# Shaping an antibody against a halobacterial output domain

The target, a halobacterial output domain-containing protein from Halobacteria, has this sequence: MASADDDTEAVVFESAFDPTDGPVSLRVVEAVATFYEVESTDIDPLYSVIDSDALDALFDPSRTGRRLKGVVTFQYENVAVSVNGDGTIRLSDPA

The starting antibody Fv has this one: VH: EVQLQESGPSLVKPSQTLSLTCSVTGDSVTSGFWNWIRKFPGNKLEYMGYIPNEGSTRYNPSLESRISITRDTSKNQYYLQLNSVTTEDTATYFCARIGIRSSSVYWGQGTTLTVSS VL: QAVVTQESALTTSPGETVTLTCRSSTGAVTTGNYANWVQEKPDHLFTGLIGGTSNRVPGVPARFSGSLIGDKAALTITGAQTEDEAIYFCALWYSFLWVFGGGTKLTVL

Predicted starting complex, target first:
Amino acid sequence: MASADDDTEAVVFESAFDPTDGPVSLRVVEAVATFYEVESTDIDPLYSVIDSDALDALFDPSRTGRRLKGVVTFQYENVAVSVNGDGTIRLSDPA
Amino acid sequence: EVQLQESGPSLVKPSQTLSLTCSVTGDSVTSGFWNWIRKFPGNKLEYMGYIPNEGSTRYNPSLESRISITRDTSKNQYYLQLNSVTTEDTATYFCARIGIRSSSVYWGQGTTLTVSS
Amino acid sequence: QAVVTQESALTTSPGETVTLTCRSSTGAVTTGNYANWVQEKPDHLFTGLIGGTSNRVPGVPARFSGSLIGDKAALTITGAQTEDEAIYFCALWYSFLWVFGGGTKLTVL
């Protein structure tokens, strides 16, 4: 039995974000709301599950002056959210 | 207000590829989740998969090796392709918009497709 | 794979309240399964009734309501009418895919 290629089959929704175009925490909420076809006000605020200010600071190019390589992953609204330094937000099945 | 209409052949031979079109009015195929569902003789429904506004298509695992869902935004249409059909694929095929948490639930009229020699 | 189970048939009378249920093989149905209800009338006429457990589709009569009752999703018709004679399907959301129940044939006599 050969090993499966796991990385390409976990993602069920993705969107792009421009880190210069406002806080990434807002883009995460918008991506989840779009996925579920509800208004952003109909889902729990992001700060209920992670430090959204810390997330915003990490991806704010004007503040970091550092590498934006890597991925931040967390559970939110019954999806696994990944925010990638390359400017993508991906939603996948929670483990 | 959103309306969906399936079109395509009514008869396909075994081993061929089934191709169906869903024409959408009242909203853009780039907005929401656009689904294919089929109803077998004997009234059993099978969810086939969707194409979202963004991101990757998602398919029922039982069909994943044979199914493709695509869209053409200029025509406001999305499509079902099912390869290597057998008589077990005989069904009425529906396109539908089905919101996950919302009341956005609209079905097409269905198109019956028979797989027969 | 999850199995969704519905009553195969129910009979009611005009003016009566009837409740159709939708059970999951994986455990209790929760709001995270986003129960979806559709009505099928002859010649494959499917009309969405309820999405997201309890959200009535615009234009659907107020006598239709969706809820969770115990460990199941439920569609309640309060004051059934003869035109409500139809097959009712539920669908539950699992792992980013829908799974349909077998449908309930409702007879209104």

The site combines a target strand (V12, F13, E14), helical aromatics (F35, Y36) and acidic loop residues (E37, E77, D93). At the start, heavy-chain F33 and I100 and light-chain Y34 and F96 gather around the target's F35 and Y36. Heavy-chain R97 and R101 form salt bridges with target E37 and E77, respectively.

Numbering is sequential along each chain. All structures and outcomes are computed, not measured, with each effect coming from a comparison of predicted interfaces. Each variant is built on and compared with the best design so far, the working design.

## CDR-H2 and the target strand

What happens with heavy-chain S56->F/R58->K and light-chain T31->G? In CDR-H2, S56 grazes target V11 and V12, and R58 grazes V12. T31, in CDR-L1, has no lasting contact.

The variant is expected to be a stronger binder and becomes the working design. F56 rests against target T8 and V11, K58 just reaches D93, and heavy-chain N53 loses its contact with target F13. The new ring may bury more surface than serine can, though any of the mutations could contribute.

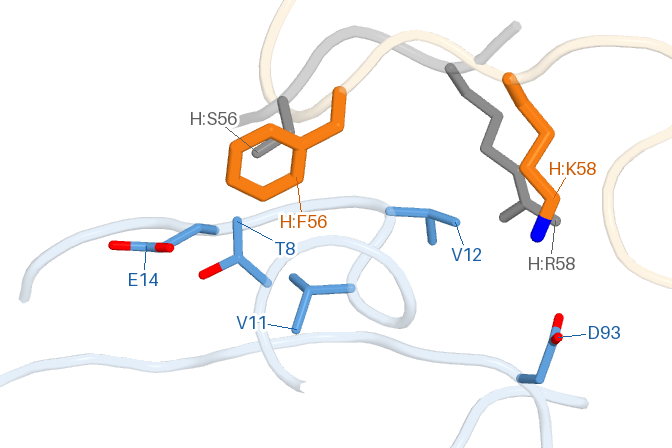
Heavy-chain S56->F/R58->K near target T8, V11, V12 and D93, with old side chains gray, new ones orange and target residues blue. Here and below, any dashes link polar atoms that lie close in one sampled model; the text follows the consensus of the predictions, so the two can differ.

## Around the target's F35 and Y36

How does the interface take heavy-chain F56->L/R101->L with light-chain G32->S/Y34->E? F56 lies on target T8 and V11, while R101, in CDR-H3, lies on Y36 and pairs with E77. In CDR-L1, G32 skims target N78, and Y34 hydrogen-bonds to N78 while touching Y36.

This is expected to hurt badly, and no reliable pose emerges. Leucine cannot keep the salt bridge, and glutamate adds negative charge near an acidic surface, so both are plausible causes.

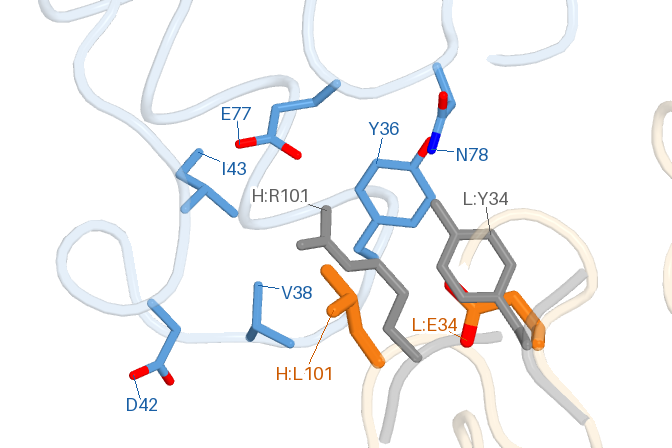
Heavy-chain R101->L and light-chain Y34->E, overlaid on the earlier pose beside target Y36, E77 and N78.

What about heavy-chain E54->M/F56->R/R101->H with light-chain F96->M? E54 touches target F13, F56 meets T8 and V11, and R101 holds Y36 and E77. F96, in CDR-L3, covers a target patch of V12, F35, V79, S92, D93 and P94.

A weaker binder is expected, and its placement is uncertain. Histidine, shorter than arginine and mostly uncharged, is probably a poor partner for target E77, but the other mutations disturb contacts too.

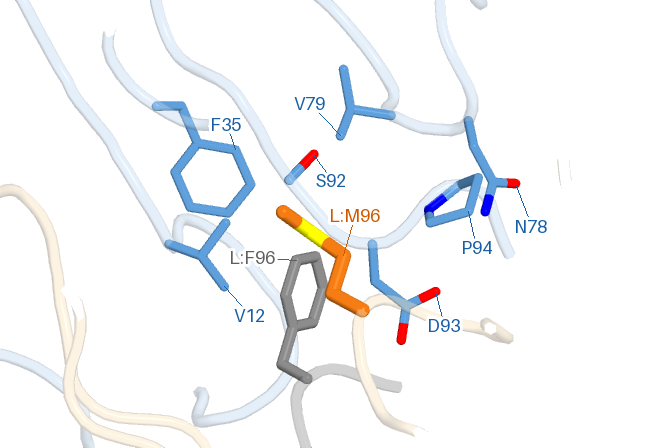
Light-chain F96->M near target V12, F35, V79 and D93.

What comes of heavy-chain F33->N/N53->L/G99->Q/R101->L? F33, in CDR-H1, sits against target F35 and E37, and N53 has no stable partner. G99 brushes target E37, and R101 engages Y36 and E77.

These mutations are expected to hurt. Without a dependable pose, the reason is a guess: removing both an aromatic ring and a salt bridge may loosen the hold around target F35 and Y36.

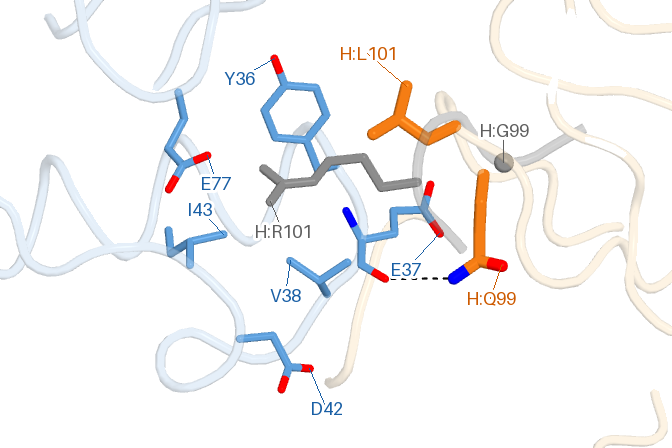
Heavy-chain G99->Q/R101->L near target Y36, E37 and E77.

What does light-chain Y34->H do alone? The tyrosine leans on target Y36 and hydrogen-bonds to N78.

Predicted binding stays about the same, so the mutation is not carried forward. Histidine keeps the Y36 contact without the hydrogen bond. Elsewhere, heavy-chain K58 bonds to the backbone of target E9, and heavy-chain S102 meets E37. The N78 bond seems dispensable, or else these gains offset its loss.

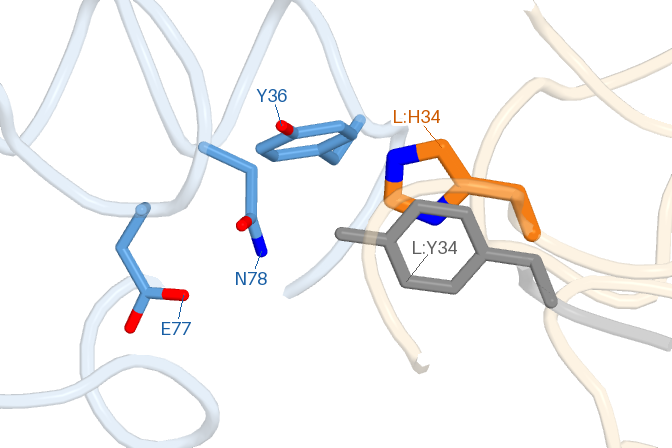
Light-chain Y34->H beside target Y36, E77 and N78.

How do heavy-chain S31->D/R101->L and light-chain Y34->W fare? S31, in CDR-H1, only grazes target E37. R101 and Y34 share target Y36 and reach E77 and N78, respectively.

The variant is expected to be a much weaker binder, with no trustworthy pose. Removing a positive charge and adding a negative one probably suits this acidic site poorly, and tryptophan may be too bulky.

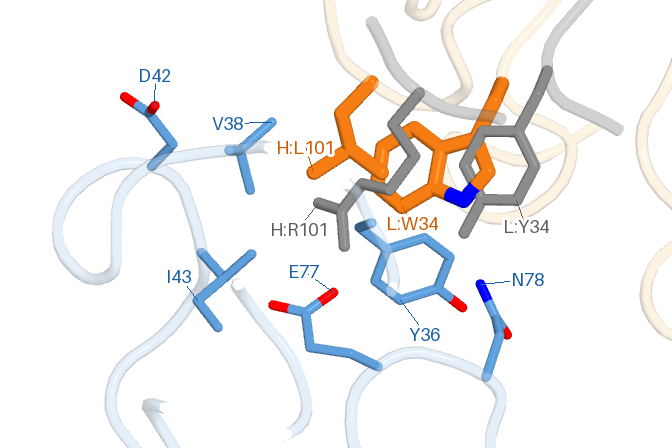
Heavy-chain R101->L and light-chain Y34->W near target Y36, E77 and N78.

## Where CDR-H2 and CDR-L3 meet target V12

What follows from heavy-chain F33->L/Y50->F/E54->V with light-chain F96->V? F33 contacts target F35 and E37, Y50 skims V12, E54 touches F13, and F96 spans the patch around V12, F35 and D93.

The combination is expected to hurt. L33 keeps only target F35, and V96 keeps only V12 and D93. Heavy-chain F50 and P52 now lie against target V12, with N53 against F13 and V54 against E14. These gains along the strand apparently fail to make up for what is lost around F35.

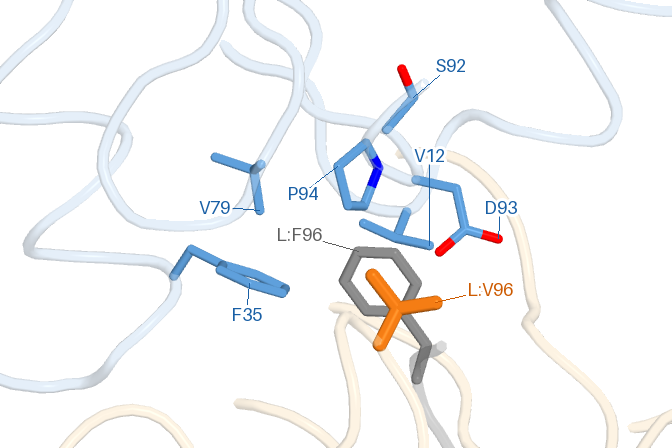
Light-chain F96->V among target V12, F35, V79 and D93.

Does heavy-chain K58->T make a difference? This CDR-H2 lysine has just a glancing contact with target D93.

A weaker binder is expected, and the complex cannot be placed with confidence. The mutation stands alone, so the position matters, though its faint contact does not explain why. A long, positive side chain may suit the nearby target acids.

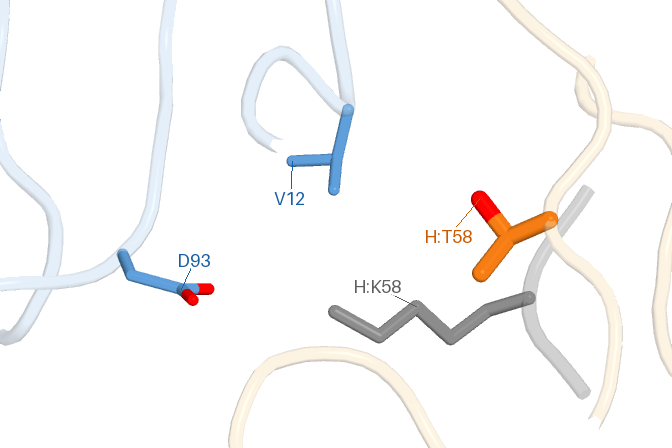
Heavy-chain K58->T near target V12 and D93.

What is the effect of heavy-chain F33->Y/P52->F/N53->S/F56->S? F33 touches target F35 and E37, and F56 touches T8 and V11. Neither P52 nor N53 has a steady partner.

Together they are expected to hurt. Y33 stays on target F35 and bonds to its backbone, F52 meets F13 and F35, S56 bonds to the backbone of V12, and S53 stays free. These contacts look reasonable and do not explain the result.

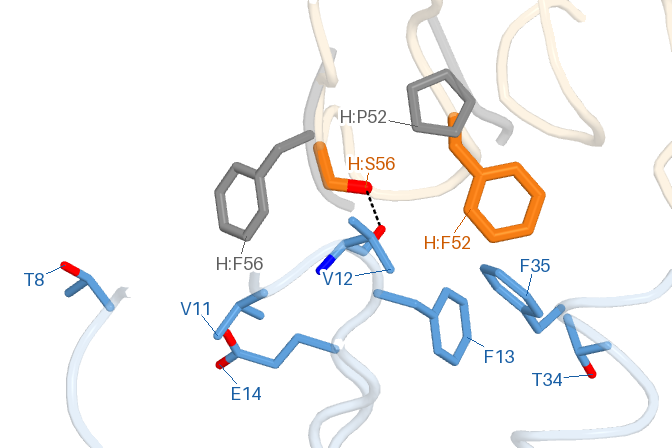
Heavy-chain P52->F/F56->S near target V11, V12, F13 and F35.

And heavy-chain F33->L/E54->V/G99->H with light-chain F96->W? F33 lies on target F35 and E37, E54 lies on F13, G99 brushes E37, and F96 occupies its patch beside V12 and D93.

Here a far weaker binder is expected, and the pose is unresolved. Histidine and tryptophan both need more room than the residues they replace, so crowding is one possible cause. Losing the F33 ring is another.

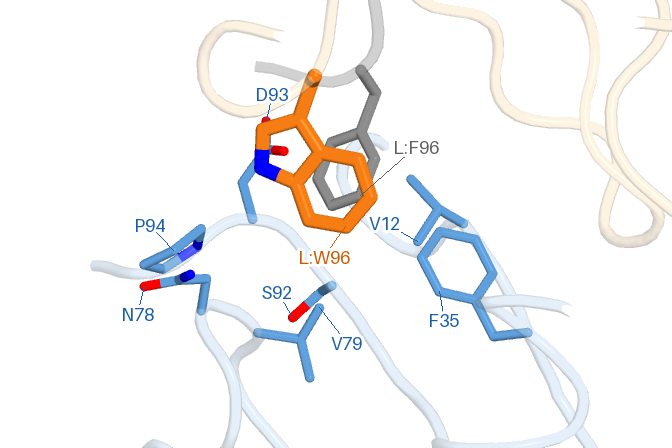
Light-chain F96->W near target V12, F35, D93 and P94.

## CDR-H1, CDR-H3 and target E37

What does heavy-chain V29->I change? This CDR-H1 valine makes no consistent contact with the target.

Expected binding is essentially unchanged, and the working design stays as it is. Isoleucine also stays clear of the target, although heavy-chain S102 picks up contact with E37. The extra carbon is probably too remote to matter.

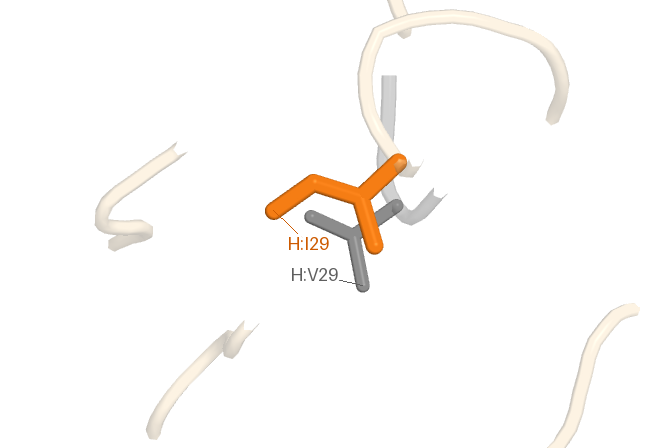
Heavy-chain V29->I, with no target residue close enough to draw.

How about heavy-chain S104->K? The serine sits in CDR-H3 without a regular target partner.

The mutation is expected neither to help nor to hurt, and it is not kept. Lysine only grazes target E37, which suggests that an opposite charge adds little here without a close pairing.

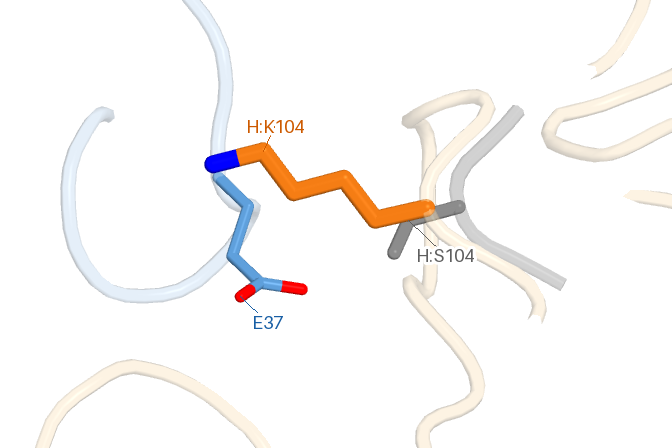
Heavy-chain S104->K near target E37.

What happens when heavy-chain G32->M/I100->V/S104->K joins light-chain Y34->H? G32, in CDR-H1, skims target E37, and I100, in CDR-H3, covers F35 and Y36. S104 is free, while Y34 contacts target Y36 and N78.

This set is expected to help, and all of it enters the working design. M32 reaches across target F13, F35 and E37, V100 and H34 rest on Y36, and K104 grazes E37. In the heavy chain, S102 gains a hydrogen bond to target E37, and N53 replaces E54 against target F13.

Since K104 and H34 are each neutral alone, a likely explanation is that the flexible, nonpolar methionine fills space that glycine leaves empty. A role for V100 or a combined effect remains possible.

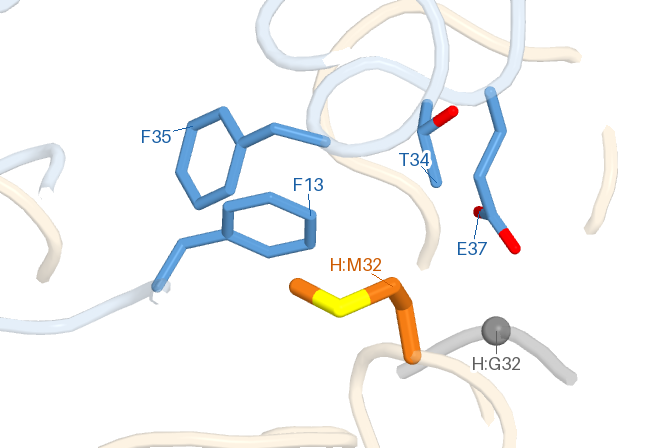
Heavy-chain G32->M beside target F13, T34, F35 and E37.

## Between the target strand and F35

What does heavy-chain P52->I do? In the working design, this CDR-H2 proline lightly touches target V12.

A stronger binder is expected, so I52 is carried forward. It sits against target F35, while heavy-chain F56 leaves T8 and gains V12, F13 and E14. Heavy-chain F33 loses its packing against target E37, and S102 loses its hydrogen bond there. The gain belongs to this mutation, perhaps through nonpolar packing, perhaps because removing proline lets the loop settle along the strand.

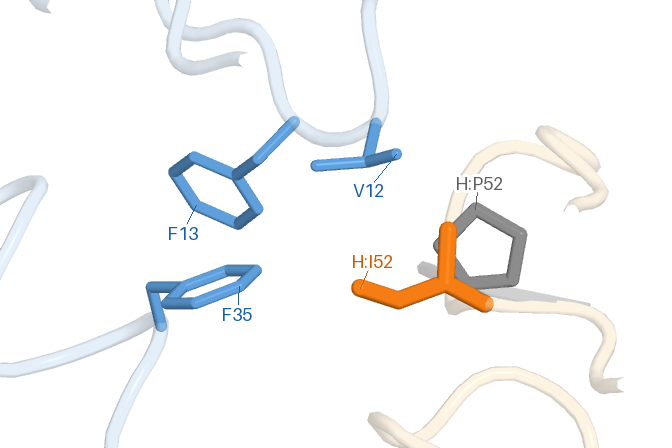
Heavy-chain P52->I near target V12, F13 and F35.

What comes of heavy-chain N53->S/F56->S/S102->G with light-chain F96->G? N53 grazes target F13, and S102 grazes Y36 and E37. F56 runs along target V11 to E14, and F96 covers V12, F35, V79 and S92 to P94.

The variant is expected to be a stronger binder and becomes the working design. The pose shifts: S53, S56 and G102 have no lasting contacts, and G96 only brushes target V12. Heavy-chain K58 bonds to the backbone of target E9, and S103 to that of E37. Heavy-chain V100 gains target F35 as I52 loses it. Smaller side chains may let the antibody seat differently, though no single mutation can take the credit.

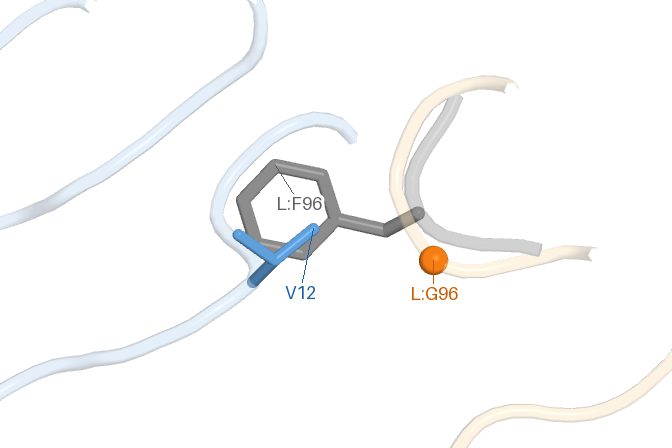
Light-chain F96->G near target V12, with the old binder overlaid on the new pose.

## What this target wants from a binder

That variant is the best overall, and it is expected to be a far stronger binder than the start. Its sequence is: VH: EVQLQESGPSLVKPSQTLSLTCSVTGDSVTSMFWNWIRKFPGNKLEYMGYIISEGSTKYNPSLESRISITRDTSKNQYYLQLNSVTTEDTATYFCARIGVRGSKVYWGQGTTLTVSS VL: QAVVTQESALTTSPGETVTLTCRSSTGAVTGGNHANWVQEKPDHLFTGLIGGTSNRVPGVPARFSGSLIGDKAALTITGAQTEDEAIYFCALWYSGLWVFGGGTKLTVL

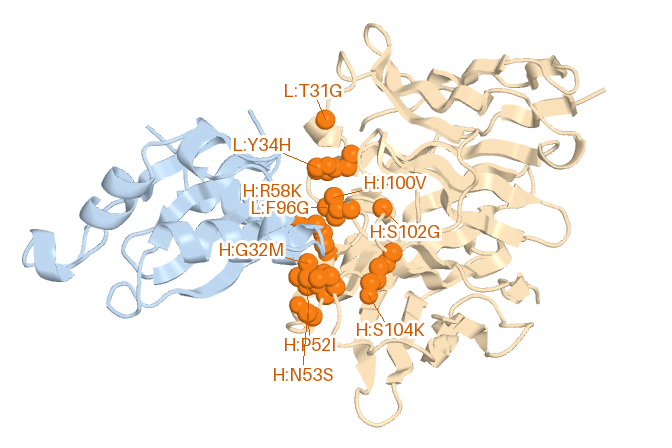
The final complex, with the target pale blue, the binder pale orange and side chains that differ from the start shown as orange spheres.

The predictions favor nonpolar and aromatic cover for the target's rings. In the confidently modelled final interface, heavy-chain M32 spans target F13, F35 and E37, heavy-chain F33 meets F35, and heavy-chain V100 touches F35 and Y36. Light-chain H34 rests on target Y36, where tyrosine does about as well in the earlier comparison, and light-chain W93 covers target V12 and F35.

Around that core, they favor long, positive side chains and hydrogen-bond donors. Heavy-chain R97 and R101 pair with target E37 and E77. Heavy-chain K58 bonds to the target backbone at E9 and V11, and S103 does so at E37. Light-chain W93 and S95 hydrogen-bond to target D93. Small residues at heavy-chain 53, 56 and 102 and light-chain 96 are favored as a group, so a ring with broad contacts is not necessarily essential.

The predictions argue most directly against threonine at heavy-chain 58. Every variant that replaces heavy-chain R101, F33 or E54, or enlarges G99, is also expected to bind more weakly. Those mutations never occur alone, so they call for caution without proving any one of them harmful.